Engineer: The target is copper resistance protein C from Xanthomonas campestris pv. juglandis: HPKLVVSSPVDNATVSAPATINLSFTEKLLPSLSGAELTMTKMPGMEMPPMKVAAKAAPSADGKSLIVTPDKPLSTGTYRLHWRVVSNDTHPVKGSISFSVK

The starting antibody Fv is: VH: EVQLVESGGGLVQPGGSLRLSCAASGFTISSYEMNWVRQAPGKGLEWVGEIDDDDNDGTTHYAESVKGRFTISRDDSKNSLYLQMNSLKTEDTAVYYCARIVPNERLRTDPLERKDPWGQGTTVTVSS VL: DIVMTQTPLSLSVTPGQPASISCKSSQSVGFGDGSGYLNWVLQKPGQSPQRLIYEASNRDSGVPDRFSGSGSGTDFTLKISRVEAEDVGVYYCMQDIFTVTFGQGTKLEIK

Here is the predicted structure of the unmutated complex.
């Protein structure tokens, strides 16, 4: 089963708006079956229901990372990235990371 | 033989509660993502929610129309799936199915996972 | 949520003739180039639903080869090359990329 090794931003980090969100895994991912969905969960001074943020997710050239590129620069707030990845063992593994943009 | 059998449907007033059960046989329910799907009279299929397998920590997800009112759970010792429905509305009237929807990923290597069992359904009627 | 829109919603076909059902999604139902999470489901009269096609074009076990699926991204088609009496029912496209949504259904009847 693929396992998340490291993410950029790291889980629960506060960072400047990243151009991409990167997730590194232990195994090569199947491109058509691996991806992510980005949501915004908090605006400055306000909790909110999760709100989908337009972004594209694709495996890296070596196939071991999932690269998530927001369609527009991320504004200040708290985000959650829900990811789903599959390797050649065909078992889907799901997870999420959270980060804040200052 | 892989089988899913729903029970617990009935007539309930708006604002009431009802708990549906789904007994699984022929497979270990905790090894699969399990789903509730409903069908209002004369209408199409509507997904209600899911509970993920144990490798994904049994995480639940819900359709927006039921979020906060419905809860999916699983009892591994009874190999059973449950749907707790609270604050019921007339628009919740439907036949409720439990279903094993095998992820497309698993279908690539395991022909036994190609048959997605659905139960026969249990009817919930919400009316005054 | 990803909205799945089917056309037509009703189809009446002479036995032995072809049928075609279109499904359009509001967003891609696959990662990369793919259509990995597009499925077709049939509910025959008085029966529970059953999947026919997964990953847009792959037939489930036991599904006759007169059924074929195609498409990618947001546009998908289910074709039946020669409709038989046993094919009557309601056909749904379904996506399951993160949540699950169904199209409205297409009722197939025999003339």

Analyst: All the structures and binding effects we discuss are computed predictions rather than measurements.

Engineer: Numbering each chain sequentially, the first mutant has S to D at heavy-chain position 31, L to F at light-chain position 38 and I to S at light-chain position 97. What outcome would you anticipate?

Analyst: A predicted improvement, so it becomes the incumbent. Heavy-chain D31 newly grazes target H91, while light-chain position 38 has no lasting target contact either way. Light-chain S97 keeps isoleucine's backbone hydrogen bond to target R84. These small differences single out no replacement.

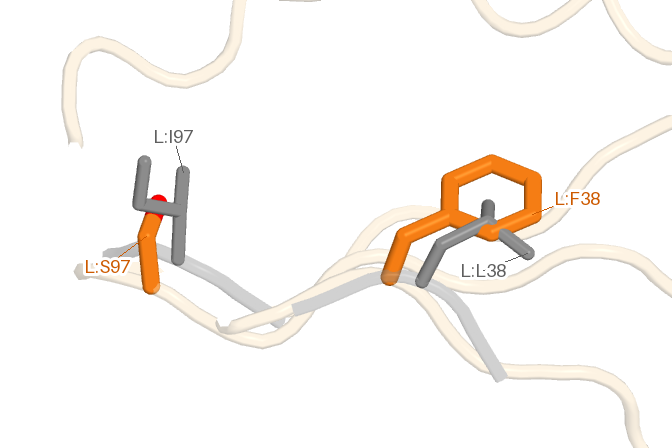
Light-chain I to S at position 97 and L to F at position 38, with old side chains gray and new ones orange; target residues, elsewhere blue, are too distant to appear. Throughout, dashed lines are the polar contacts of just the one model drawn; a bond that most other predictions lack is treated as absent in the text.

Engineer: Which way does R to Y at heavy-chain position 108 shift affinity?

Analyst: Neither way; predicted affinity is about level, and the incumbent stays. Arginine only brushes target L33 and tyrosine holds no contact, so there is probably little to lose.

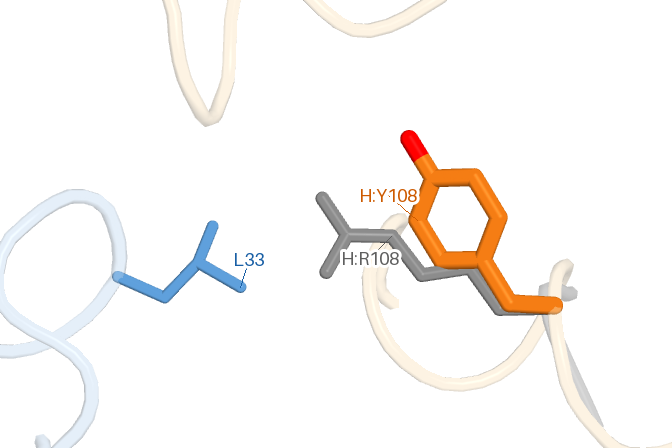
R to Y at heavy-chain position 108, with target L33.

Engineer: Any penalty from that replacement together with V to S at light-chain position 29?

Analyst: None; it's a predicted bonus, and both carry forward. Neither new residue steadily touches the target. Since tyrosine alone is neutral, the serine or the pairing seems responsible, though the contacts don't show how.

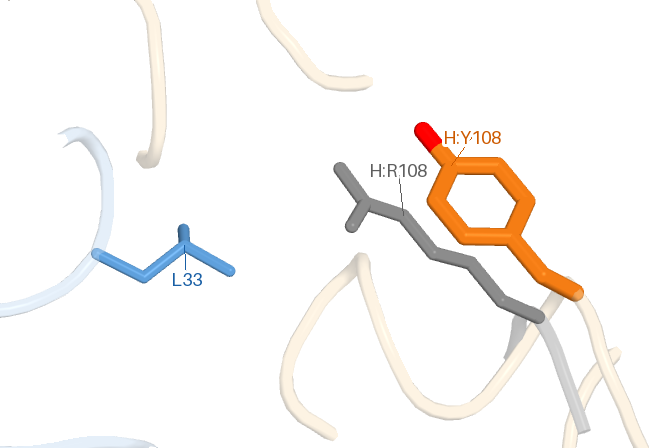
R to Y at heavy-chain position 108 in this mutant, beside target L33.

Engineer: What would you expect from heavy-chain D to S at position 31 and E to P at position 105?

Analyst: Essentially no change in predicted binding, so neither is kept. Position 31 loses its faint touch on target H91, and position 105 engages nothing before or after. Elsewhere, new contacts with target L33 and K52 may offset lost polar bonds to target R84, H91 and H1.

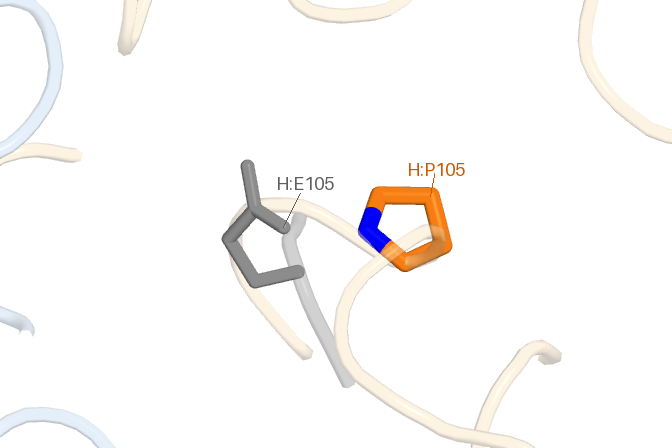
E to P at heavy-chain position 105, with the old binder overlaid on the new pose and no target residue nearby.

Engineer: Where does affinity go with L to F at heavy-chain position 107, plus light-chain F to Y at position 31 and D to H at position 96?

Analyst: Downward in the prediction, so the incumbent holds. Light-chain Y31 still lies against target L33, S34 and G35 but loses phenylalanine's contact with R84. Light-chain H96 gains a backbone hydrogen bond to that arginine, and heavy-chain position 107 stays out of contact. The added hydroxyl may fit poorly, but the replacements aren't separated here.

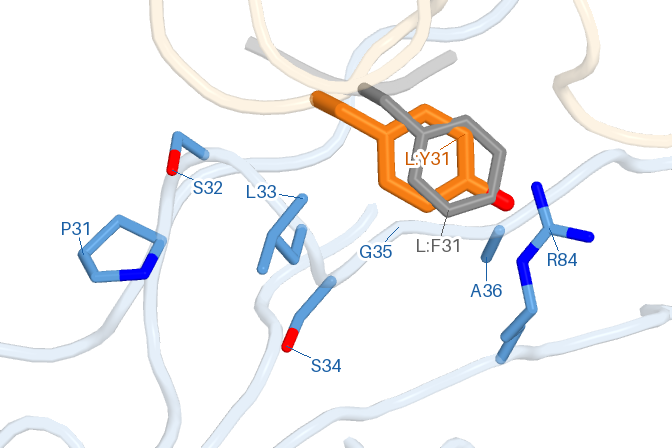
F to Y at light-chain position 31, with target P31 through A36 and R84.

Engineer: Is there a cost to T to F at heavy-chain position 109?

Analyst: Yes, a predicted penalty, and threonine stays. Phenylalanine gains a backbone hydrogen bond to target T90 where threonine has no stable contact. However, heavy-chain E33, D53 and D55 lose polar bonds to target R84, H91 and H1, respectively. The bulky ring may rearrange the interface unfavorably.

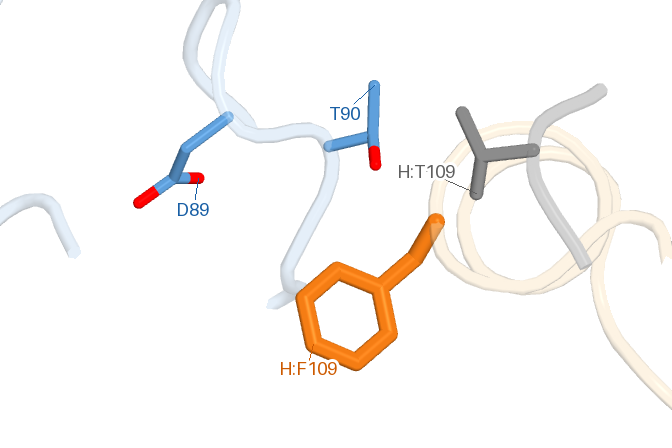
T to F at heavy-chain position 109, near target D89 and T90, with the old binder superposed on the new pose.

Engineer: What do you anticipate from heavy-chain Y to F at position 32 and L to D at position 112?

Analyst: Probably a decline in modelled binding, so both are dropped. Neither position engages the target in either form. Any effect looks indirect, perhaps through light-chain Q27 losing its packing against target K52 and light-chain S97 its bond to target R84.

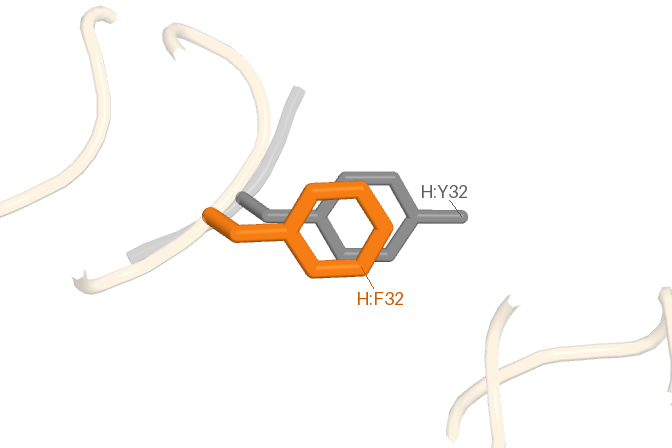
Y to F at heavy-chain position 32, with no target residue in range.

Engineer: Predict the direction for heavy-chain N to Y at position 56 and P to I at position 103, with E to W at light-chain position 55.

Analyst: Sharply downward for predicted affinity; none is kept. In the incumbent, heavy-chain N56 hydrogen-bonds to the backbone of target P92 and K94, while heavy-chain P103 and light-chain E55 skim target R84 and L33, respectively. All three replacements add bulk, but the mutant cannot be placed reliably on the target, so the cause is unresolved.

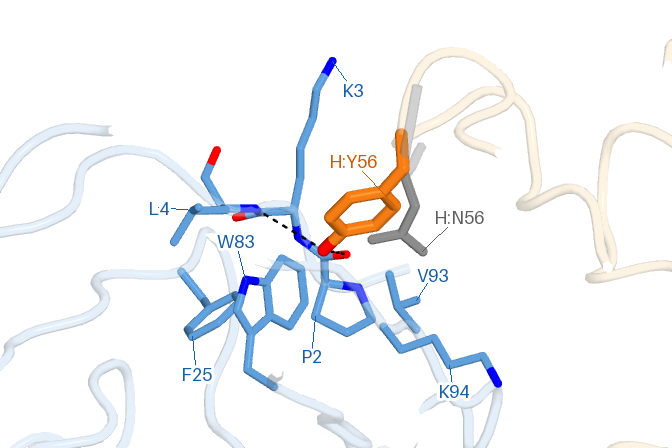
N to Y at heavy-chain position 56, with the old binder laid over the new pose and target residues including W83, V93 and K94.

Engineer: Any penalty from D to H at light-chain position 96 alone?

Analyst: None; it's a computed gain, and this is the new incumbent. Aspartate only grazes target R84, whereas histidine makes a backbone hydrogen bond to it. That may outweigh the bonds the arginine loses to heavy-chain E33 and light-chain Y37. The earlier decline with this histidine therefore probably comes from its companions or the combination.

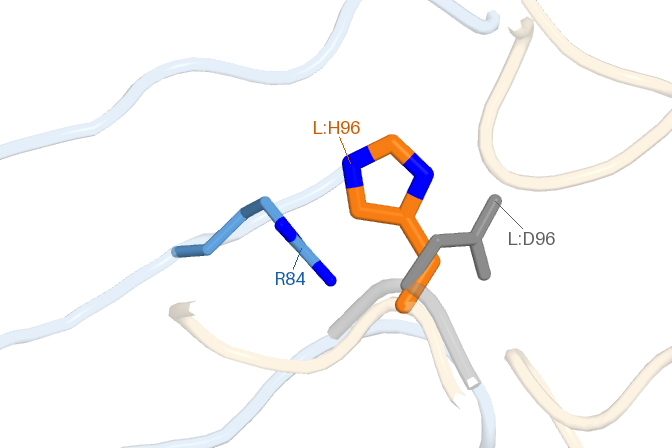
D to H at light-chain position 96, with target R84.

Engineer: What would F to D at light-chain position 31 do?

Analyst: Cause a large predicted decline, so phenylalanine stays. Its ring covers target L33, S34, G35 and R84. Aspartate trades that for a salt bridge to R84, while light-chain H96 loses its backbone bond there and heavy-chain E50 its salt bridge to target K94. A charge pair apparently cannot replace broad nonpolar packing.

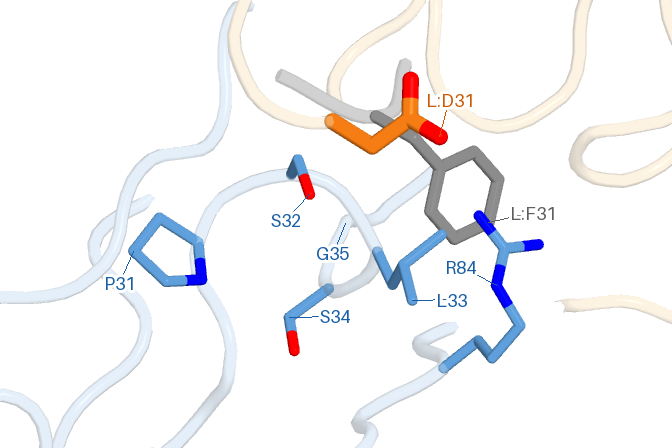
F to D at light-chain position 31, with target P31 through G35 and R84.

Engineer: Which way does affinity move on reverting Y to R at heavy-chain position 108?

Analyst: Slightly upward in the prediction, so arginine returns to the incumbent. By now tyrosine rests against target H91 and P92, with a backbone-to-backbone hydrogen bond to T90. Arginine has no persistent contact, so the contacts don't explain the gain.

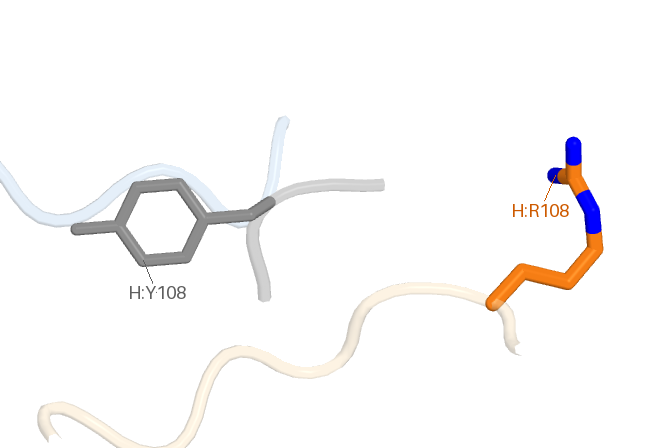
Y to R at heavy-chain position 108, with the old binder overlaid on the new pose and no target residue close by.

Engineer: Any cost to P to F at heavy-chain position 103, with light-chain G to N at position 30 and F to D at position 98?

Analyst: Yes, a large predicted penalty, and the incumbent stands. Light-chain F98 spans target G35 to E37 and H82 to R84, whereas aspartate hardly reaches R84. Light-chain position 30 remains a glancing contact, and heavy-chain F103 gains packing against target L33, V86 and P92. Losing the ring across the target's strands is the likeliest cause, though it isn't isolated.

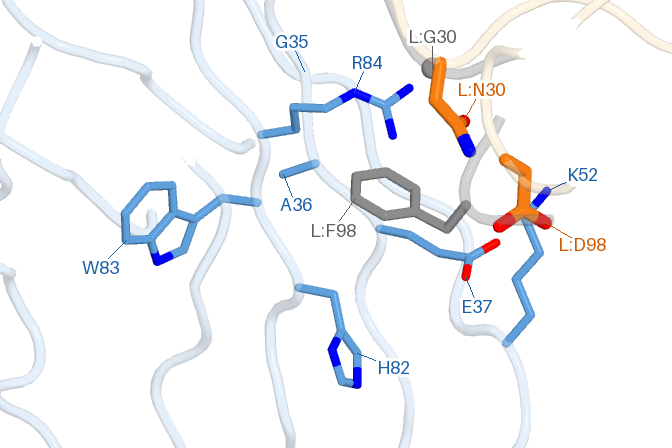
Light-chain F to D at position 98 and G to N at position 30, with target G35 to E37, K52 and H82 to R84.

Engineer: What outcome do you expect from D to R at heavy-chain position 55?

Analyst: A slight predicted decline, so aspartate stays. Arginine keeps the hydrogen bond to target H1 and adds packing against H1 and H91, but light-chain F98 loses contact with target R84. That loss or the reversed charge may outweigh the additions.

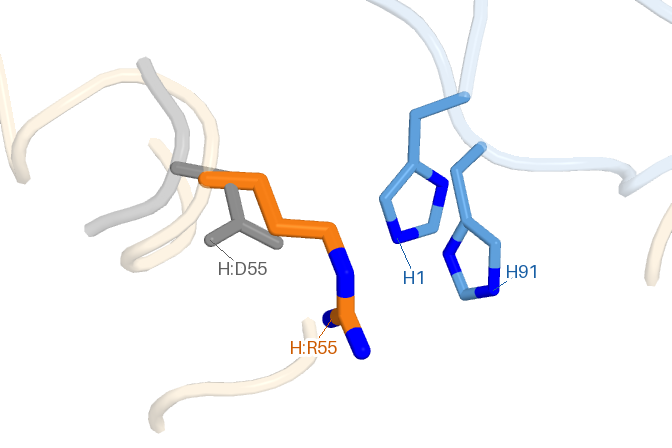
D to R at heavy-chain position 55, with target H1 and H91.

Engineer: And the direction for N to Y at heavy-chain position 56 alone?

Analyst: Probably downward for computed affinity, so asparagine stays. Its amide bonds to the backbone of target P92 and K94, while tyrosine keeps only the P92 bond, though it still leans on K94. The pose shifts, and heavy-chain E50 loses its salt bridge to that lysine. The ring may be too large here.

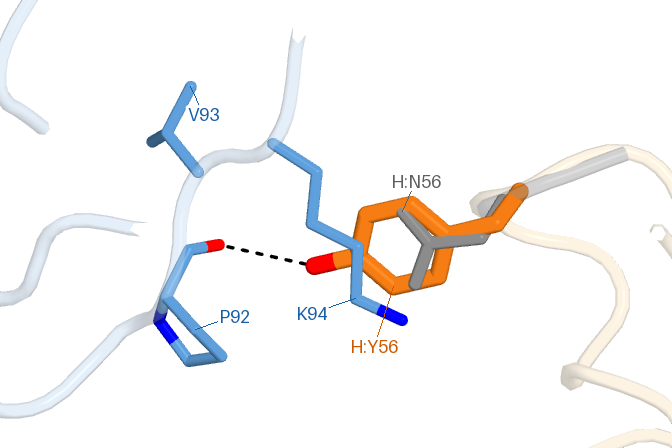
N to Y at heavy-chain position 56, with target P92, V93 and K94 and the old binder superposed on the new pose.

Engineer: Which design comes out best overall?

Analyst: The incumbent, predicted to bind far better than the start, with a confidently modelled interface: VH: EVQLVESGGGLVQPGGSLRLSCAASGFTISDYEMNWVRQAPGKGLEWVGEIDDDDNDGTTHYAESVKGRFTISRDDSKNSLYLQMNSLKTEDTAVYYCARIVPNERLRTDPLERKDPWGQGTTVTVSS VL: DIVMTQTPLSLSVTPGQPASISCKSSQSSGFGDGSGYFNWVLQKPGQSPQRLIYEASNRDSGVPDRFSGSGSGTDFTLKISRVEAEDVGVYYCMQHSFTVTFGQGTKLEIK

It carries S to D at heavy-chain position 31 and, in the light chain, V to S at position 29, L to F at position 38, D to H at position 96 and I to S at position 97.

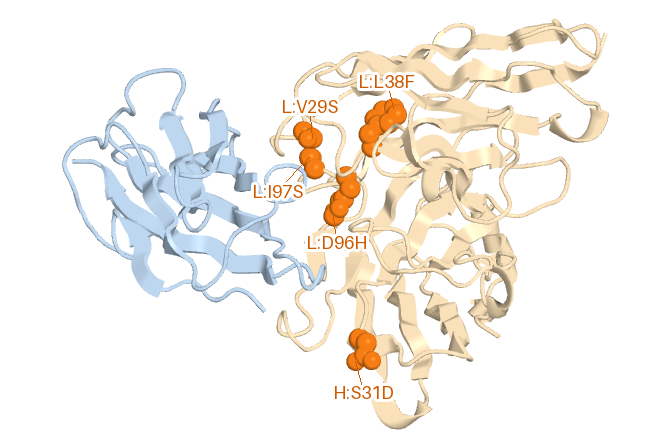
The final complex, with the target pale blue, the binder pale orange and side chains that differ from the start as orange spheres.

Engineer: What does this target want from a binder?

Analyst: The predictions favor aromatic packing from the light chain: F31 over target L33 to G35, F98 across the neighboring strands, and Y37 against target L33 and R84. They favor histidine over aspartate at light-chain position 96, which joins the backbone of S97 in hydrogen-bonding to target R84. Light-chain Q27 adds a polar contact with target K52.

From the heavy chain, they favor acidic E33, E50 and D52 around target K94, D55 beside target H1, and probably a compact amide at position 56 to bond with the target's backbone. They disfavor swapping the light-chain phenylalanines for acids, most clearly at position 31, and putting a bulky ring at heavy-chain position 109 or, less certainly, 56.